The surface this binder covers on RecX, a regulatory protein from Clostridia, is made of several helices and nearby loops, with aromatic and small nonpolar side chains bordered by lysines and an arginine.

The target sequence is: MVSDYPLDEERAKKAYETLVKYLAGSARSEQECKDKLYDKGFHKDEVDFAVSKAKGYRYVDDEEYVRTFLLFNKSRYGARKIIYKLTNEKGVDKNIVENIVFDEIDDDFELELAEKMARKFVKTKKIEDKSDSQKVGAHLFQKGFDWRIINKVMATLFDVYED

The starting minibinder, of 87 residues, is: MKTEEEKEIEEFLEEERAELEEILRELKEKLEEAKEIIKKLEDNEDEELKEAVLFRISFWISMMADAAVEVAKESGNPELIEKILNE

A model of the two together, with the target as the first chain:
């Protein structure tokens, strides 16, 4: 049934109660909250009400979500993979993600992290030959570093012709 | 040749396991800190403060736990999570 009725106050209250229970179980992005309520059968106006109310109490805050995600993940991935996970897997707005990621992760941080990971990989795989260096680049790409960072790390480890 | 390749895989997995153990140890420490905070809050009469603090603790711990789960998946050793969390 499609109807232009005013907001059903009992359904809106139930949507908010459902959302609070969902938030008590784990940190959630705004999109995850909306998806959960739609899966429970709530309508757009009821979902919007519940999410807006939760945002007013700061129980839903995508900027805080991104900053906390970085706290626990920035030492494990390059910026490209962090952005992918937050935007594609968690549904956070791309502008919010990119603004915070590029503010908190600069080239020096990424170079140090990528070099640390590359040196660990080289030691683990006992890569001694320059011809096997492509494996290091592929590993760094899988960890989420872009080609600019990868090329600098590879030049440091295997090639002095960078300049 | 097969043996040498298997050794390289085992060393890689052992280093991933060590990284996982470090993250899980940190998580366990943070869980113990959270338990102490929750115990101090049990007698507090300010219900809004208790709710806000518990929400922040739950939010923070769940994201740390999610990071540990991803490490375990990448290491191929999900059993290690159960061992550390059950201690």
């Amino acid at each position: 049934m499609v109807s232009d009725y005013p907001l059903d106050e009992e359904r809106a209250k139930k949507a908010y109660e459902t959302l609070v229970k969902y938030l008590a179980g784990s940190a959630r992005s705004e999109q995850e909250c909306k998806d959960k309520l739609y899966d429970k059968g709530f309508h757009k106006d009821e979902v919007d009400f519940a999410v807006s109310k939760a945002k007013g109490y700061r129980y839903v805050d995508d900027e805080e979500y991104v900053r906390t995600f970085l706290l626990f993940n920035k030492s494990r991935y390059g910026a490209r993979k962090i952005i992918y996970k937050l935007t594609n897997e968690k549904g956070v707005d791309k502008n919010i993600v990119e603004n915070i990621v590029f503010d908190e992760i600069d080239d020096d941080f990424e170079l140090e992290l990528a070099e640390k990971m590359a040196r660990k990989f080289v030691k683990t795989k006992k890569i001694e030959d320059k011809s096997d260096s492509q494996k290091v680049g592929a590993h760094l790409f899988q960890k989420g570093f872009d080609w600019r960072i990868i090329n600098k790390v590879m030049a440091t480890l295997f090639d002095v012709y960078e300049d | 040749m097969k043996t040498e390749e298997e050794k390289e895989i085992e060393e890689f997995l052992e280093e991933e396991r060590a990284e996982l153990e470090e993250i899980l140890r940190e998580l366990k420490e943070k869980l113990e800190e959270a338990k102490e905070i929750i115990k101090k809050l049990e007698d507090n009469e300010d219900e809004e403060l208790k709710e806000a603090v518990l929400f922040r603790i739950s939010f923070w711990i769940s994201m740390m736990a999610d990071a540990a789960v991803e490490v375990a998946k990448e290491s191929g050793n999900p059993e290690l999570i159960e061992k550390i969390l059950n201690e």

The structures here are computed and nothing is measured, so read every effect on binding as a prediction.

At the start, the binder's second helix lays F59, W60 and M63 across the target, from A27 to F72, while its first helix sits near the target's K120. Each trial alters the working design, meaning the best one so far.

We begin with S58A and V71Q, both in the second helix, and the modelled interaction gets much stronger. The binder's S58 hydrogen-bonds to the backbone of the target's A24, whereas alanine makes a nonpolar contact with that residue. Glutamine, like valine, rests against the target's R76, where a polar side chain may be more at home. The binder's E51 also gains a hydrogen bond to the target's Y59. We cannot divide the credit, and both substitutions enter the working design.

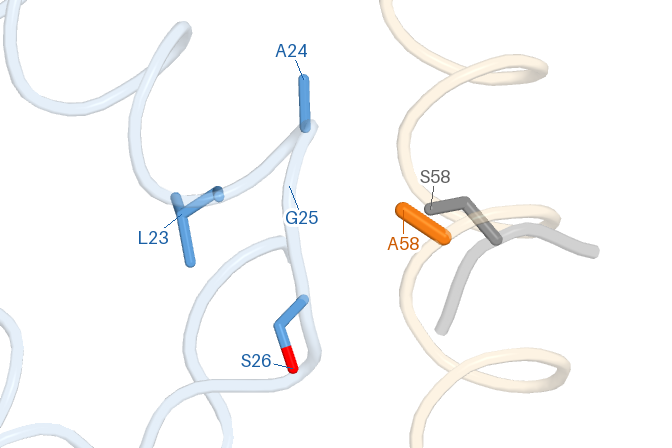
S58A near the target's L23, A24, G25 and S26, with the old side chain gray, the new one orange and target residues blue. In every panel, a dashed line is a polar contact in that particular model; the text goes by what most predictions agree on, which may be fewer bonds.

E16L with F55N is predicted to impair binding severely. The binder's E16, in the first helix, forms a salt bridge with the target's K120, and F55, in the second, lies against the target's Y59. The variant cannot be placed reliably, perhaps because leucine has no charge and asparagine offers little nonpolar surface. Neither is kept.

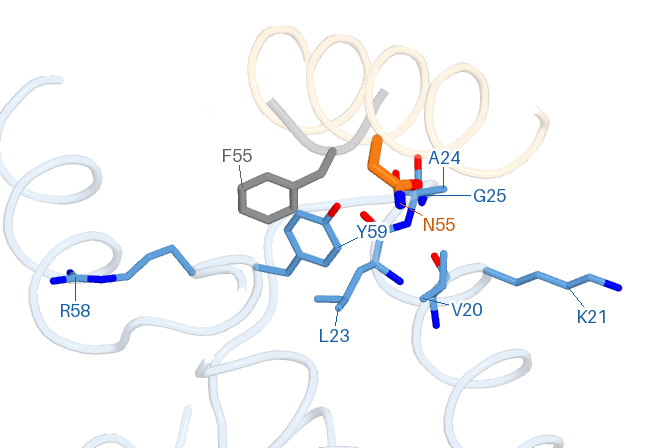
F55N laid onto the earlier design's pose, near the target's L23, A24 and Y59.

Next come E16D and I23F in the first helix, and the result is superior by the score. Aspartate, though shorter, preserves the salt bridge to the target's K120. Isoleucine has no lasting contact, but phenylalanine reaches the target's F72. That aromatic pairing is a plausible source of the gain, and both substitutions are carried forward.

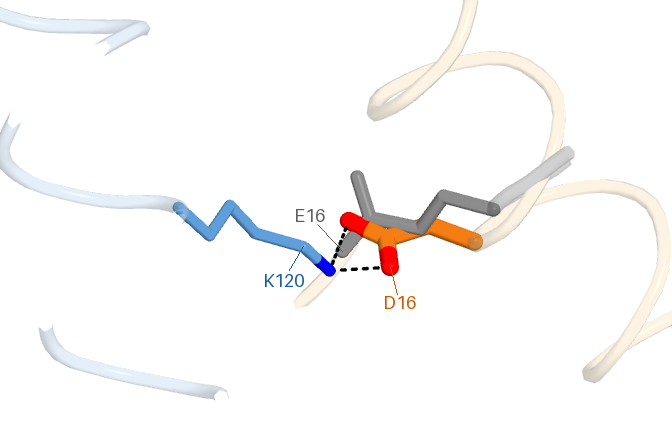
E16D beside the target's K120.

F59V and E74D are computed to be highly unfavorable. In the working design, F59 fits among the target's A27, E64, Y65 and T68, while E74, farther along the helix, makes a salt bridge to the target's R76 and a hydrogen bond to its Y77. Both replacements are smaller and may fall short of these partners. No dependable pose emerges, and we drop them.

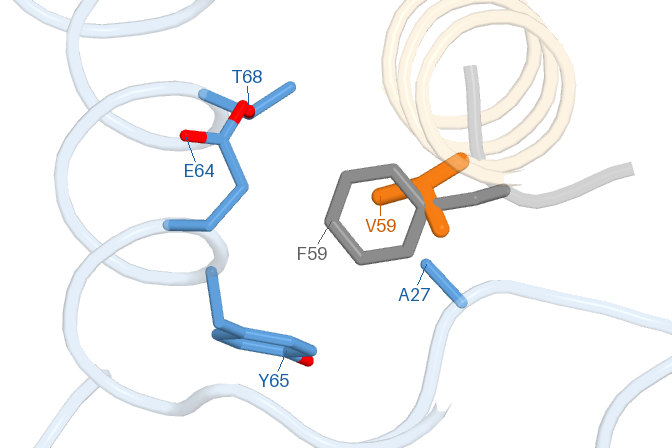
F59V among the target's A27, E64, Y65 and T68.

With F12D and M64Y, the modelled interaction becomes far weaker. The binder's F12, in the first helix, lies along the target's K120, K123 and T124, and its M64 meets the target's F72. Aspartate gives up a ring that can cover lysine's hydrocarbon stem, and tyrosine may be too bulky. The variant's placement is uncertain, so these remain guesses, and the pair is discarded.

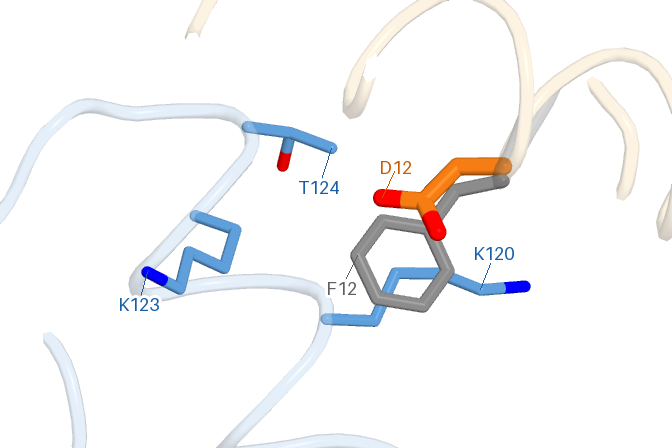
F12D laid onto the earlier design's pose, by the target's K120, K123 and T124.

The trial of F59M and E74M is far inferior by the score, and is also set aside. Methionine is nonpolar but lacks the flat ring that F59 presents to the target's Y65 and its neighbors. At the binder's position 74, it cannot form the salt bridge to the target's R76. Either loss could explain the absence of a reliable pose.

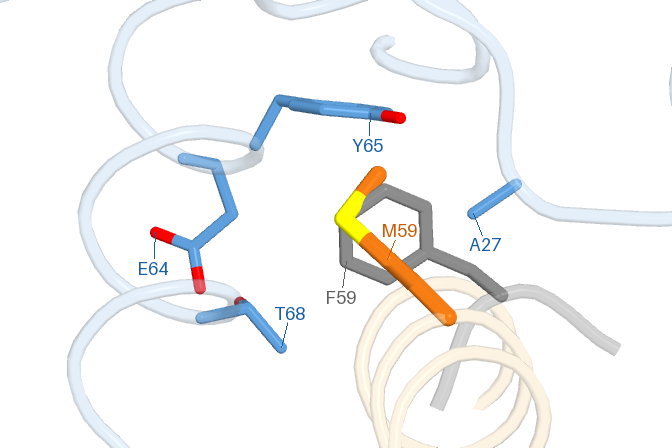
F59M among the target's A27, E64, Y65 and T68.

For F55E with E70H, the prediction is greatly impaired binding. The binder's F55 now contacts the target's L23 as well as Y59, while E70 only grazes the target's R76 and Y77. A charge in that nonpolar spot at 55 seems the likelier problem, but without a trustworthy pose we cannot rule out the histidine. The working design stands.

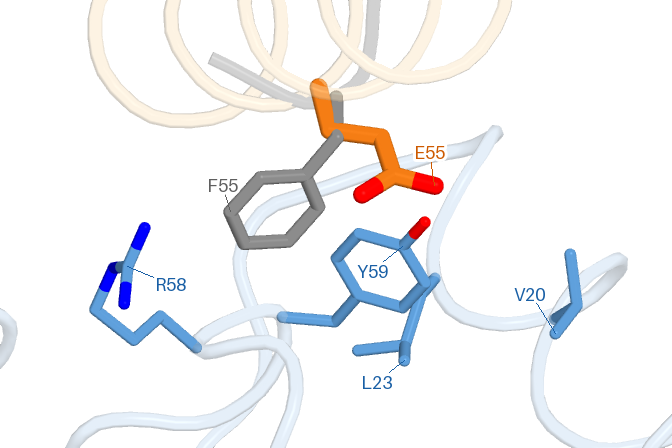
F55E near the target's V20, L23, R58 and Y59.

F23L and M64L together are computed to be unfavorable, and are not adopted. Leucine at 23 loses the target's F72 and merely brushes R76. Leucine at 64 still meets F72, yet the binder's E74 loses its hold on the target's R76 and Y77. New contacts from the first helix apparently do not compensate.

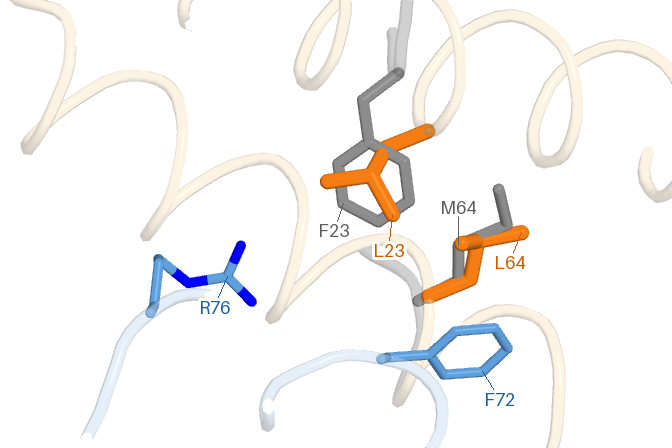
M64L and F23L with the target's F72 and R76.

Now take E5S and F55I, which are predicted to improve binding. Near the start of the first helix, serine only skims the target's K126, as glutamate does. Isoleucine keeps phenylalanine's contacts with the target's L23 and Y59, so position 55 does not need a ring. The contacts do not explain the gain. Both substitutions join the working design.

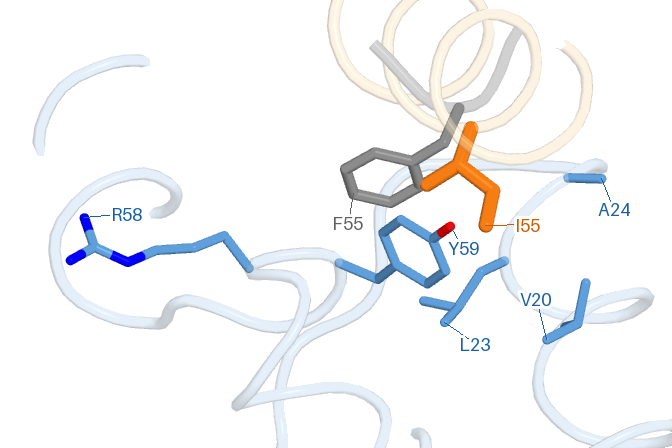
F55I near the target's L23, A24 and Y59.

After F23E and E70D, the modelled interaction is weaker. Glutamate at 23 gives up the target's F72 and finds no stable partner, while aspartate at 70 remains on the fringe of the target's R76 and Y77. The binder's E8 also loses contact with the target's K123. The missing ring is the natural suspect, and we keep neither change.

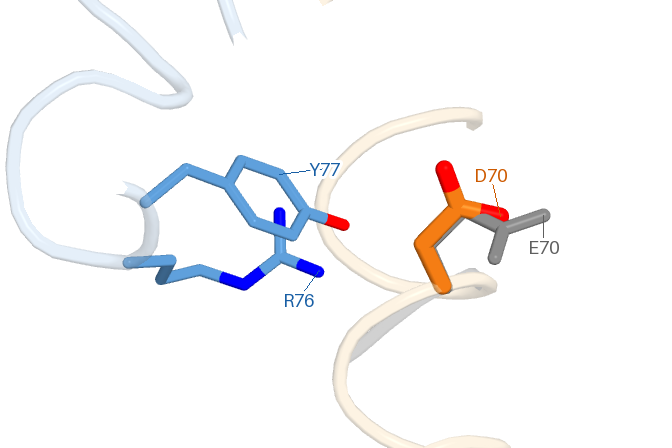
E70D beside the target's R76 and Y77.

I55L and F59Y prove much inferior by the score. Both look conservative, but leucine branches differently from the isoleucine that meets the target's L23 and Y59, and tyrosine adds a hydroxyl where the binder's F59 nestles by the target's A27 and Y65. Either might spoil a close fit, though the model offers no reliable pose to check. The pair is rejected.

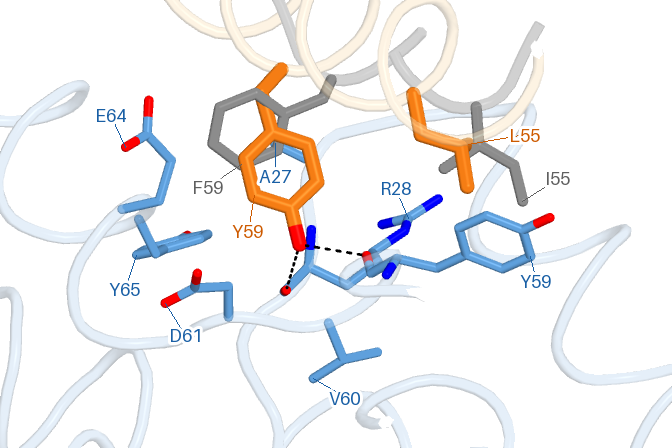
F59Y and I55L near the target's A27, Y59, E64 and Y65.

E48A with M64L, both in the second helix, is predicted to impair binding, so the working design stays. Alanine cannot make the hydrogen bond from E48 to the target's Y57, and only grazes the target's Y59. Leucine retains the target's F72, but the binder's E74 again lets go of R76 and Y77, even as its E70 and Q71 pick up contacts there. Both M64L variants show that loss, hinting that leucine shifts this end of the helix.

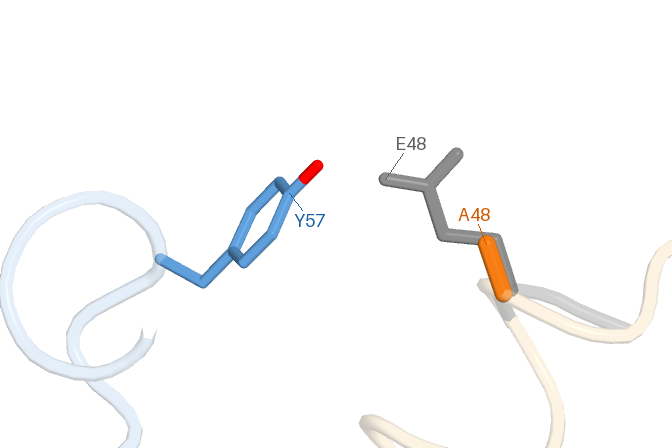
E48A beside the target's Y57.

D66E and E70D leave the score essentially level. In the second helix, D66 has no lasting partner, whereas the longer glutamate forms a salt bridge with the target's K90. Position 70 stays peripheral. The binder's E8 and E48 lose their contacts with the target's K123 and Y57, perhaps offsetting the new bridge, and the pair is not retained.

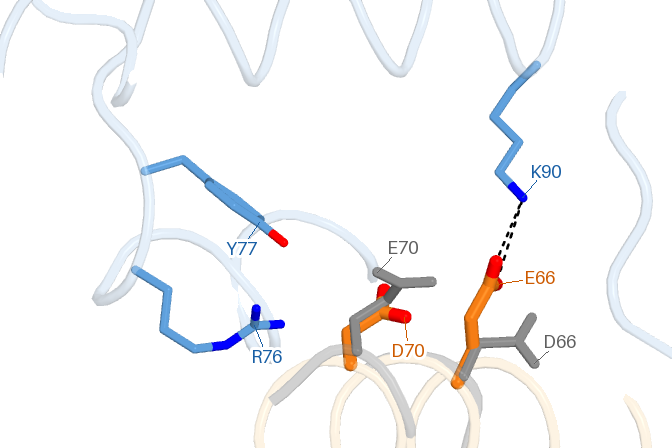
E70D and D66E with the target's R76, Y77 and K90.

Pairing I9V with D66E is computed to be about neutral. Isoleucine in the first helix lightly touches the target's K123, T124 and K126, while valine settles against T124. The bridge to the target's K90 reappears, again without a net gain, possibly because water competes for such charges. Neither is carried forward.

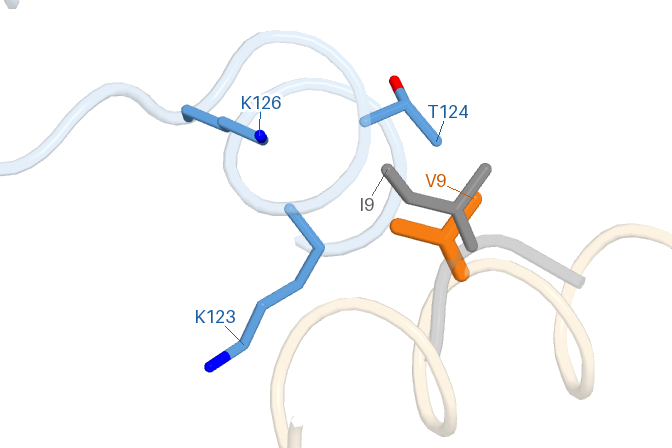
I9V near the target's K123, T124 and K126.

With E6D in the first helix and L54T in the second, the modelled interaction hardly changes. Neither original residue holds a steady contact, and the replacements just brush the target's K126 and A24, respectively. These look like edge positions, and the working design is unchanged.

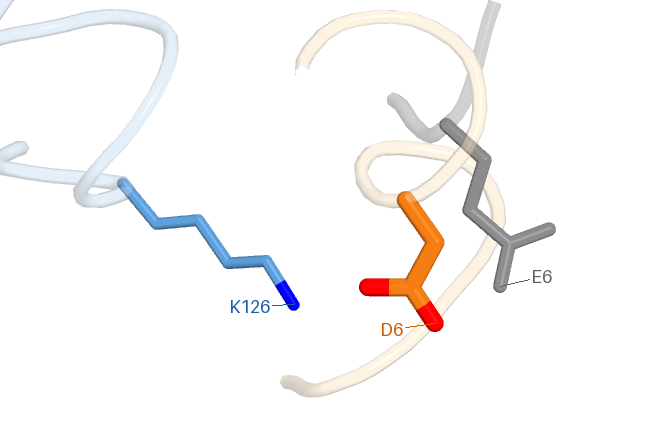
E6D beside the target's K126.

M63S and M64Y are predicted to impair binding greatly. The binder's M63 spans the target's A27, Y65, T68, F69 and F72, and serine keeps only F72. Tyrosine at 64 still contacts F72, as methionine does. Shrinking 63 probably leaves a nonpolar hollow unfilled, although M64Y also appears in an earlier poor variant and may share the blame. Both are dropped.

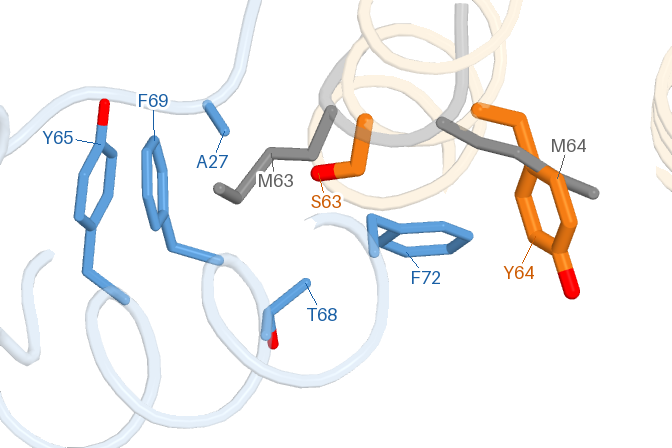
M63S and M64Y against the target's A27, Y65, T68, F69 and F72.

The best design overall is therefore the one carrying E5S, E16D, I23F, F55I, S58A and V71Q. It is far superior to the start by the score, and its interface is modelled with confidence.

Its sequence is: MKTESEKEIEEFLEEDRAELEEFLRELKEKLEEAKEIIKKLEDNEDEELKEAVLIRIAFWISMMADAAVEQAKESGNPELIEKILNE

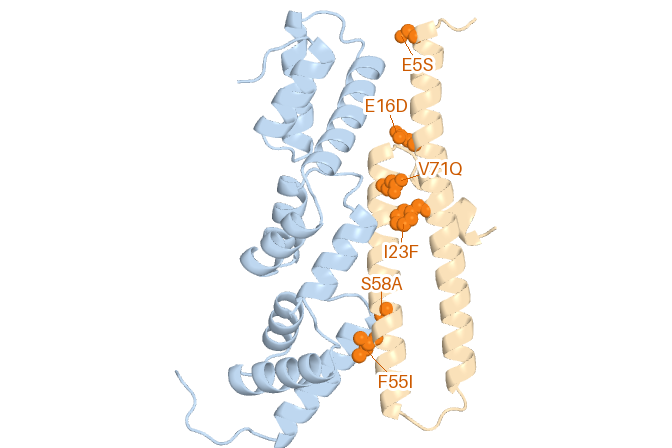
The whole final complex, with the target pale blue, the binder pale orange and side chains that differ from the start as orange spheres.

So what does this target want? Bearing in mind that substitutions come in pairs, the predictions favor a nonpolar core on the binder's second helix: phenylalanine at 59 and methionine at 63 over the target's A27, Y65 and T68, with W60, M64 and the first helix's F23 gathered around the target's F72. Beside that core, they favor a nonpolar residue at 55, isoleucine in the best design, against the target's L23 and Y59, and alanine at 58 against its A24.

Around the rim, the models favor the binder's F12 along the target's lysines, an acid at 16 for the target's K120, and glutamate at 74, with glutamine at 71, for the target's R76 and Y77 loop. They argue against polar or charged residues at binder positions 12, 23, 55 and 63, and against replacing F59 or M64, even with similar side chains. An extra salt bridge to the target's K90 brings no predicted advantage.